Scientist: The starting design is a nanobody against a transcriptional regulator from Liquorilactobacillus hordei.

Target: MKKSTVRKVEDILRDYPKIDRYIEKLEQKARYAAETTTITIDENKALNAFKKQRDVIDDCLNECSKDTEKIIKELYFKRYPQFTLNGIVENHIVSVGHNKAYQLRNNFIEDVAKGMGLYDL

Nanobody: QVQLVESGGGLVQAEGSLRLSCLVSGDISEKGVSGWYRQAPGKQREFVARIISPSFTFYADSVRGRFTISKDNSKKTLYLQMGSLQPEDTAVYYCRLIQKREYWGQGTQVTVSS

Predicted starting complex, target first:
């Protein structure tokens, strides 16, 4: 998988803790537009994209192991991560070694990419 | 097949409390993402709360600090504890489950009088 695709998925994951706020703000604007203003094509695309991101990430979190969830939460869902991936292993936040931890993270990123239609052929 | 049935709604006075329950039937993942949404008359359905795990929850800004989402996997039940209720919280409340696909309950009415 291309590094640019990995970086894009990582950015999507970093937005996930805020995704409900983004969706809520755009839905409020859409409701208001039906009364007073028109939502733009770009804003409607953003709303649909955020909903897709939320749904894909939710599905991936539902299917992943507990150790994977801990890794993704620490690396991407915190504004200020306390640990690197190596730190997660060294501090026994997960029950797996370094090689498995990298595999769990990479597999999760790949699953999100596939769900988002970002996976290269 | 997964079915969701909400209960615990009703009429309550402002500053009161209610606990909503959502019973899930069928196969359910212990790690499934679950949530509550609400729809006031003449408005679109809006997000209230989502839970991934006991330590990983999300709330709309309008309910943060007043509502608590939880789940009990042994009872296959999702909860919404609602405190400090205000008339603006009046809505039909729906539970939602993501597990391979999206599932919604039929809703339960919450009415908060001043």
């Amino acid at each position: 998988m291309k590094k640019s695709t990995v970086r894009k998925v990582e950015d999507i994951l970093r937005d996930y803790p805020k995704i409900d706020r983004y969706i809520e703000k755009l839905e409020q604007k859409a409701r208001y537009a039906a009364e007073t203003t028109t939502i733009t094509i770009d804003e409607n695309k953003a709303l649909n994209a955020f909903k897709k991101q939320r749904d894909v990430i939710d599905d991936c979190l539902n299917e992943c192991s507990k150790d994977t969830e801990k890794i993704i939460k620490e690396l991407y869902f915190k504004r200020y991560p306390q640990f690197t991936l190596n730190g997660i292993v060294e501090n026994h936040i997960v029950s797996v070694g370094h090689n498995k931890a990298y595999q769990l993270r990479n597999n999760f990123i790949e699953d999100v990419a596939k769900g988002m239609g970002l996976y290269d052929l | 097949q997964v079915q969701l049935v909400e209960s615990g709604g009703g009429l309550v006075q402002a500053e009161g409390s209610l606990r909503l329950s959502c019973l899930v039937s069928g196969d359910i993942s212990e790690k499934g993402v679950s949530g509550w949404y609400r729809q006031a008359p003449g408005k679109q359905r809006e997000f209230v709360a989502r839970i991934i795990s006991p330590s990983f929850t999300f709330y709309a800004d309008s309910v943060r600090g007043r509502f608590t989402i939880s789940k009990d996997n042994s009872k296959k039940t999702l909860y919404l504890q609602m405190g400090s209720l205000q008339p603006e919280d009046t809505a039909v409340y729906y539970c939602r489950l993501i597990q391979k696909r999206e599932y919604w309950g039929q809703g339960t009415q919450v009415t908060v009088s001043s």

Numbering each chain sequentially, how does the binder sit?

Colleague: It lies against the target's helices, with CDR2 reaching Tyr16, Asp20, Asp58, Glu69, Lys73 and Phe77. CDR1, CDR3 and the framework also make contact. All structures and outcomes here are computed rather than measured.

Scientist: Binder Arg50 in CDR2 forms salt bridges with target Asp20 and Asp58 and hydrogen-bonds to Tyr16. Does predicted binding get worse or better with p.Arg50Trp?

Colleague: Far worse, most likely. No reliable pose emerges. A bulky, neutral ring presumably cannot satisfy those carboxylates.

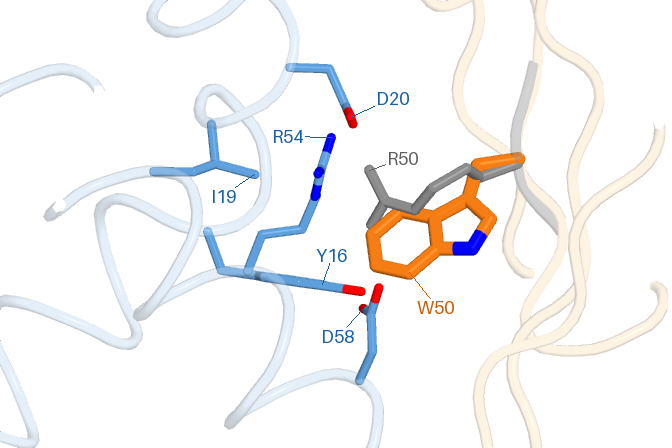
Here p.Arg50Trp is overlaid on the earlier pose, old side chain gray and new orange, with target Tyr16, Asp20 and Asp58 in blue. The close-ups each come from a single predicted structure, whose polar contacts are dashed; the discussion ignores those that don't recur across predictions.

Scientist: Binder Lys100 in CDR3 grazes target Asp59 and Glu63. Is p.Lys100Arg likely to harm binding?

Colleague: No, likely neutral. Arginine keeps the charge and only brushes Asp59, suggesting a peripheral position.

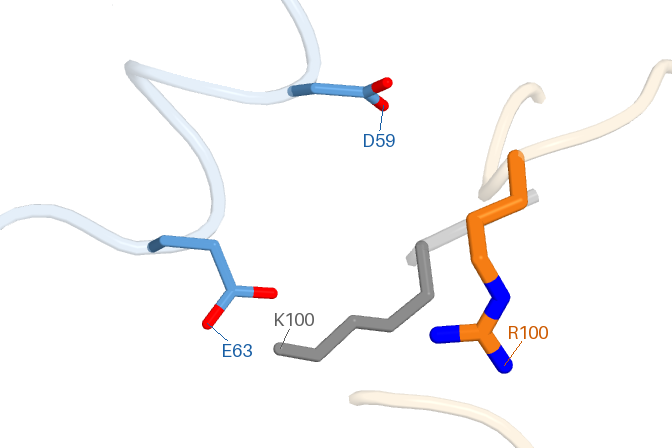
The p.Lys100Arg site appears with target Asp59 and Glu63.

Scientist: Binder Gly32 in CDR1 skims target Asn62, while binder Arg50 bridges the aspartates. Is p.Gly32Pro with p.Arg50Phe predicted to be better, worse or tied?

Colleague: Much worse, with no dependable placement. Losing the salt bridges again could suffice, so proline's share is unknown.

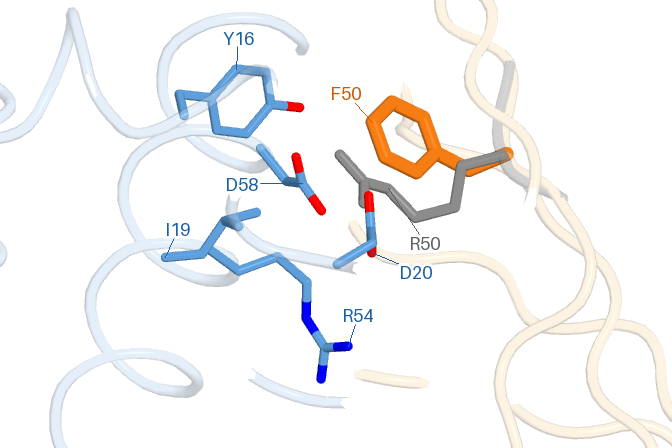
The p.Arg50Phe substitution is overlaid on the earlier pose beside target Asp20 and Asp58.

Scientist: Binder Lys31 lightly touches target Asn62 and Cys64; binder Arg96 pairs with target Asp55, near the like-charged Arg54. How does predicted affinity change with p.Lys31Tyr plus p.Arg96Gly?

Colleague: It falls sharply, and the pose is uncertain. Removing two positive charges near an acidic surface may hurt, but neither substitution can be singled out.

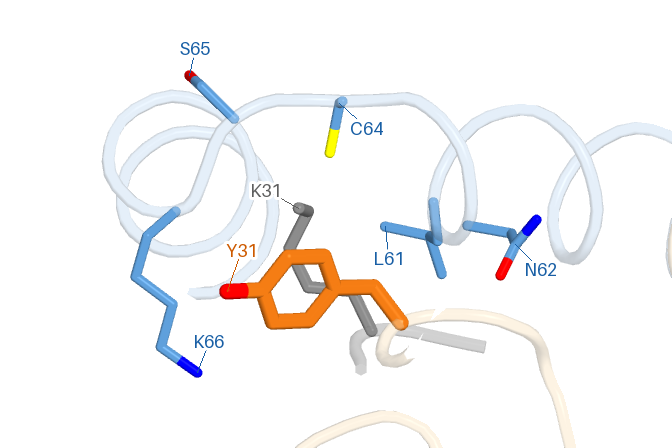
The p.Lys31Tyr substitution is overlaid on the earlier pose near target Asn62 and Cys64.

Scientist: Binder Phe56 in CDR2 rests against target Lys73 and Phe77. Is binding expected to worsen or improve with p.Phe56Leu?

Colleague: Improve, and this mutant becomes the reference, the design to build on. Leucine keeps those partners and adds target Leu61 and Glu69, perhaps fitting where a flat ring cannot. Binder Ser55 and the Lys31 backbone gain hydrogen bonds to target Glu69 and Asn62 respectively, though binder Ile98 leaves target Asp58.

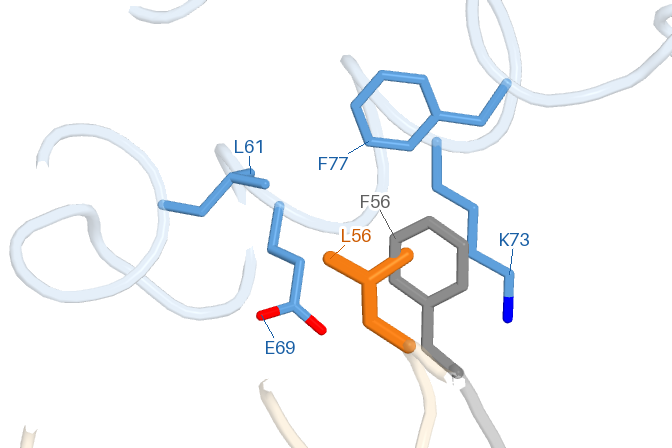
Target Leu61, Glu69, Lys73 and Phe77 are drawn around p.Phe56Leu.

Scientist: Binder Lys31 now lies against target Asn62, with that backbone bond. Is p.Lys31Arg likely to be harmful?

Colleague: No, probably neutral. Arginine keeps those contacts and adds a hydrogen bond to the Asn62 backbone, without evident benefit. Lysine stays.

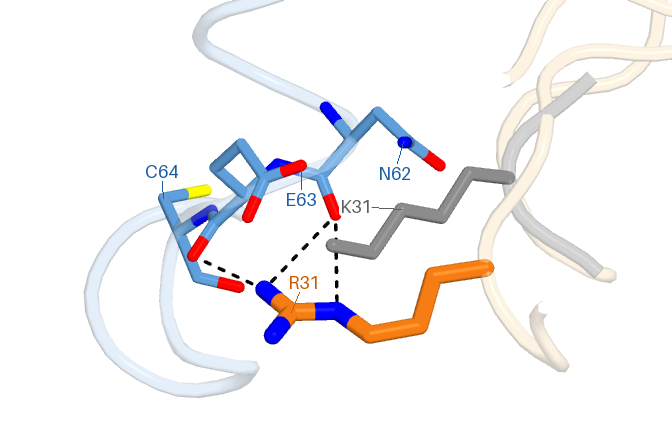
The p.Lys31Arg site appears with target Asn62, Glu63 and Cys64.

Scientist: Binder Val33 touches target Asp58, and binder Phe58 covers target Tyr16 and Pro17. How would you tag p.Val33Thr with p.Phe58Tyr: better, worse or tie?

Colleague: Better, by prediction, and both join the reference. Threonine's hydroxyl offers a polar partner, and the residue now hydrogen-bonds to target Asn62, while binder Lys31 loses its backbone bond there. Tyrosine preserves the ring's contacts. Either substitution could supply the gain.

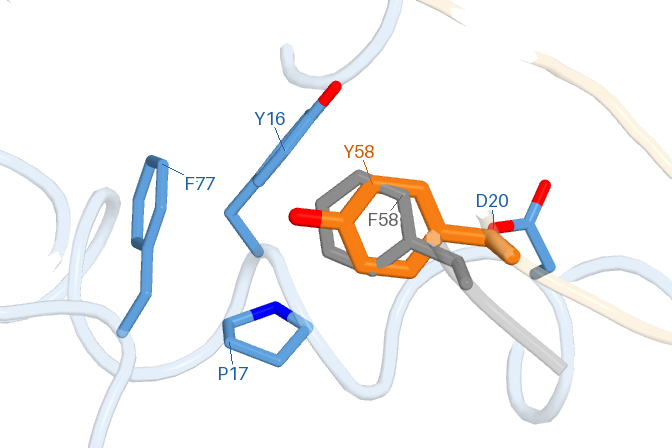
Target Tyr16, Pro17, Asp20 and Phe77 are drawn around p.Phe58Tyr.

Scientist: In this reference, the backbone of binder Gly32 hydrogen-bonds to target Asn62. What does p.Gly32Thr do to predicted affinity?

Colleague: It falls. Threonine loses the bond and merely grazes Asn62. Glycine may permit a backbone shape that larger residues resist.

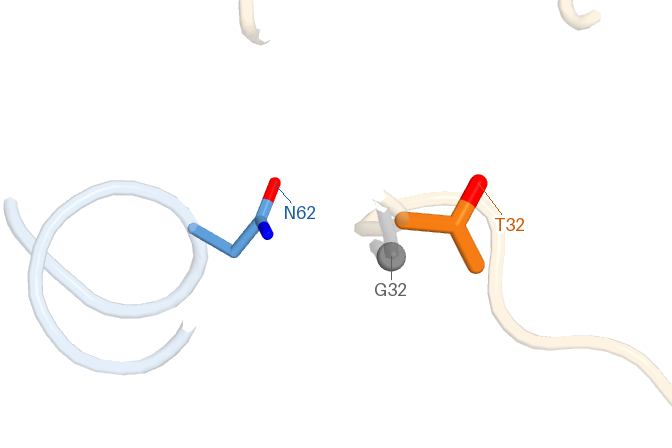
The p.Gly32Thr site appears beside target Asn62.

Scientist: Binder Ser53 hydrogen-bonds to target Glu69, and binder Tyr58 rests on target Tyr16 and Pro17. Does modelled binding get worse or better with p.Ser53Gly plus p.Tyr58Phe?

Colleague: Worse, most likely. Phenylalanine keeps the ring's partners, but glycine gives up Glu69 and just brushes target Asn62. Binder Ser55 also loses its backbone bond to target Lys73. That points toward the serine's removal, without isolating it.

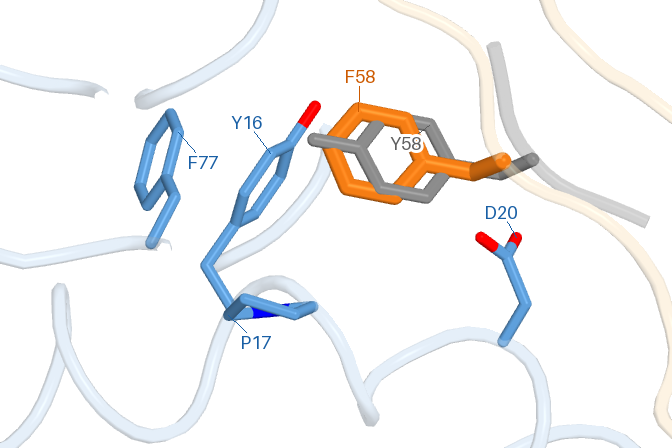
The p.Tyr58Phe site appears with target Tyr16 and Pro17.

Scientist: Binder Gly32 bonds to target Asn62, while binder Arg96 now just sits near target Arg54. Is p.Gly32Asp with p.Arg96Ala likely to hurt?

Colleague: Yes, likely harmful. Aspartate hardly reaches Asn62 and alanine has no lasting contact, although binder Lys31 regains its backbone bond. Losing glycine's bond may outweigh any relief from repulsion, but the effects are entangled.

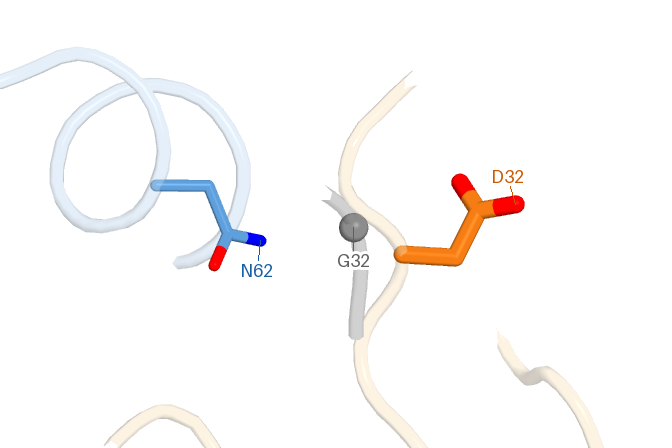
Target Asn62 is drawn beside p.Gly32Asp.

Scientist: Take p.Ser53Gly alone, removing the binder hydroxyl that meets target Glu69. Better, worse or tie?

Colleague: Far worse, in the prediction. Glycine makes a backbone bond to target Asn62, but binder Ser55 loses its backbone bond to target Lys73, and binder Leu56 leaves target Phe77. Serine seems to position the loop. The contacts don't clearly explain why the earlier double mutant suffers less.

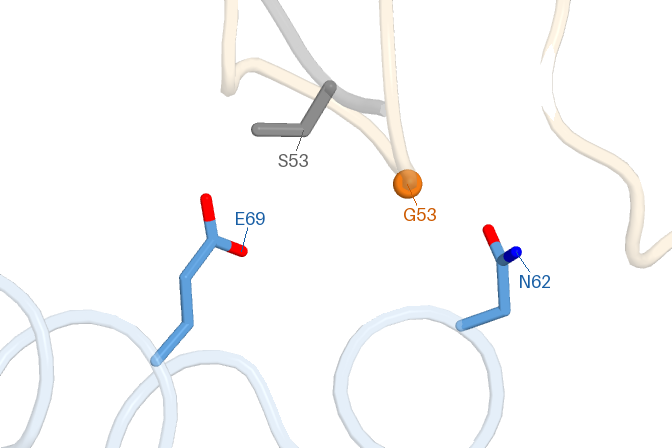
The p.Ser53Gly site appears with target Asn62 and Glu69.

Scientist: Binder Ser34 in CDR1 has no persistent target contact. Describe predicted affinity after p.Ser34Met.

Colleague: It holds steady. Methionine doesn't engage the target either, which probably explains the tie. Serine stays.

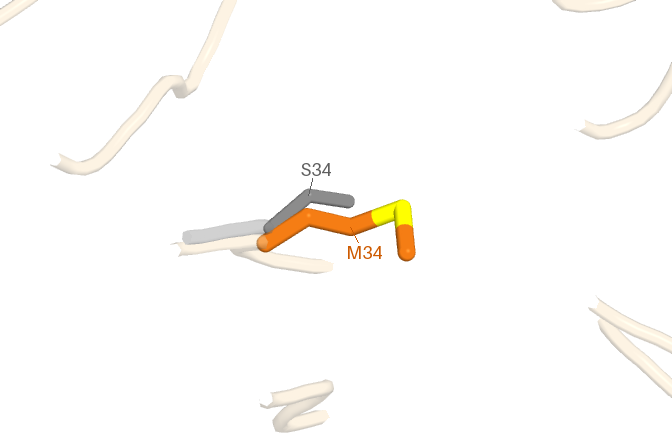
The p.Ser34Met site has no target residue close enough to draw.

Scientist: Binder Ile52 in CDR2 leans on target Leu61. Should we expect worse or better binding with p.Ile52Ser?

Colleague: Much worse, most likely, and no convincing pose is found. Small, polar serine presumably cannot replace that hydrophobic packing.

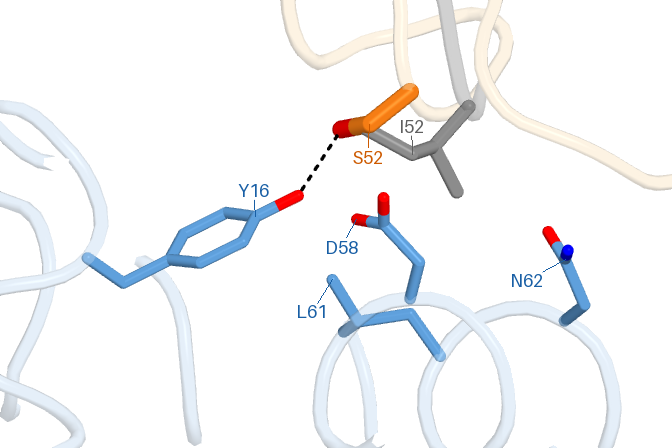
Target Tyr16, Asp58, Leu61 and Asn62 are drawn around p.Ile52Ser.

Scientist: Binder Gly32 and Ser53 bond to target Asn62 and Glu69 respectively. Is p.Gly32Tyr with p.Ser53Gly likely to be harmful?

Colleague: Yes, likely very harmful. Tyrosine only skims Asn62, which the new glycine's backbone bonds to instead. Binder Pro54 meets target Glu69, but binder Ser55 again loses its backbone bond. Removing the serine is already costly alone, so tyrosine's part is unclear.

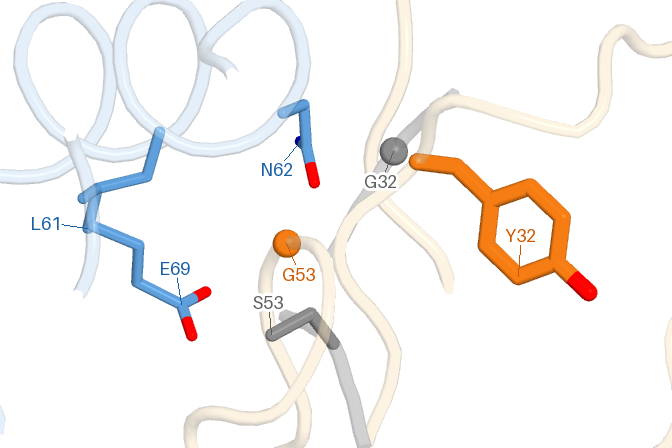
The old binder is overlaid on the pose of p.Gly32Tyr with p.Ser53Gly, near target Leu61, Asn62 and Glu69.

Scientist: Binder Tyr58 spans target Tyr16 and Pro17. Which tag does the prediction give p.Tyr58Ile: better, worse or tie?

Colleague: Worse. Isoleucine keeps Tyr16 but misses Pro17, and binder Arg50 loses its hydrogen bond to Tyr16. A broad ring apparently covers this patch better.

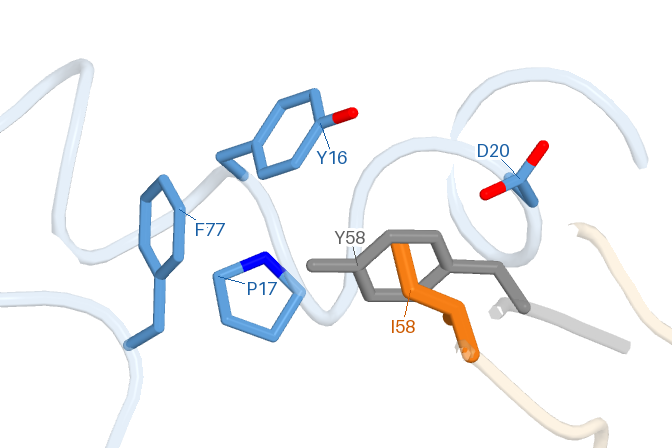
The p.Tyr58Ile site appears with target Tyr16 and Pro17.

Scientist: Binder Ile52 and Leu56 share target Leu61, and Leu56 also meets target Glu69, Lys73 and Phe77. How does predicted affinity respond to p.Ile52Val plus p.Leu56Ile?

Colleague: It falls. Both still reach Leu61, but the new isoleucine misses Lys73, although binder Ser55 gains a hydrogen bond there. Exact shape probably matters, at either position or both.

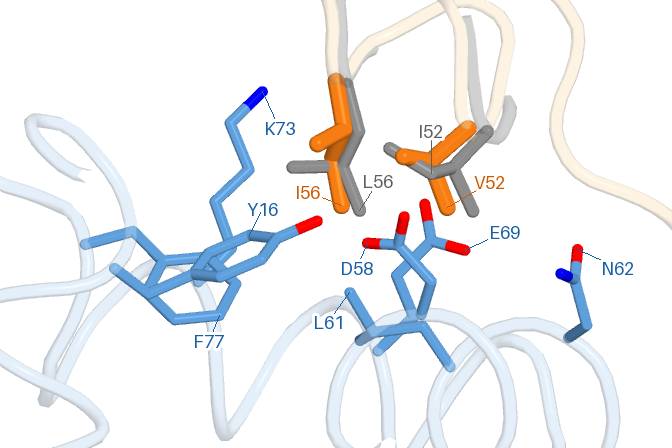
Target Leu61, Glu69, Lys73 and Phe77 are drawn around p.Ile52Val and p.Leu56Ile.

Scientist: With binder Leu56 nestled in that same patch, does modelled binding get worse or better with p.Leu56Pro?

Colleague: Far worse, most likely, with no trustworthy pose. Proline lacks leucine's reach and may distort CDR2.

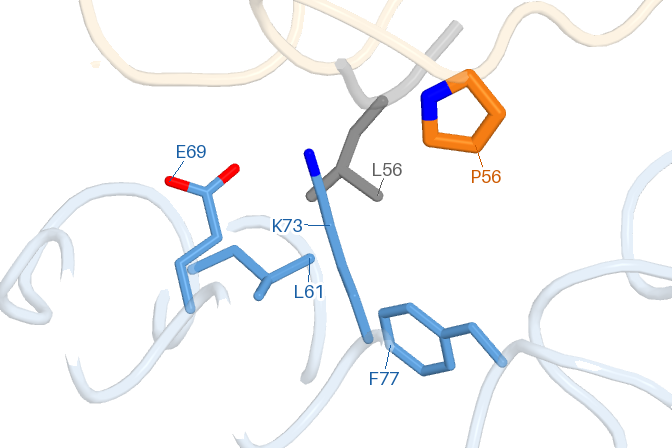
The p.Leu56Pro site appears with target Leu61, Glu69, Lys73 and Phe77.

Scientist: Which design comes out best?

Colleague: The one carrying p.Val33Thr, p.Phe56Leu and p.Phe58Tyr. It is predicted to bind far better than the start, with moderate confidence in its interface.

Final design: QVQLVESGGGLVQAEGSLRLSCLVSGDISEKGTSGWYRQAPGKQREFVARIISPSLTYYADSVRGRFTISKDNSKKTLYLQMGSLQPEDTAVYYCRLIQKREYWGQGTQVTVSS

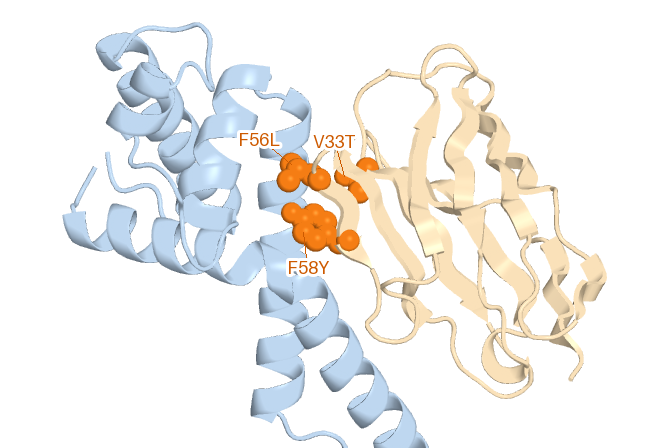
The final complex has the target in pale blue and the binder in pale orange, with p.Val33Thr, p.Phe56Leu and p.Phe58Tyr as orange spheres.

Scientist: So what does this target want from a binder?

Colleague: The predictions favor a closely fitted CDR2: positive Arg50 between target Asp20 and Asp58, hydrophobic Ile52 against target Leu61, and Ser53's hydroxyl at target Glu69. They prefer leucine at binder position 56, reaching target Leu61 and Phe77, and an aromatic ring at 58, over target Tyr16 and Pro17. In CDR1 they favor Gly32 and Thr33 bonding to target Asn62, though threonine's benefit is seen only together with binder Tyr58. The substitutions tried singly at binder positions 31, 34 and 100 offer little. They argue against aromatics at 50, a small polar residue at 52, glycine at 53, proline at 56 and added bulk at 32.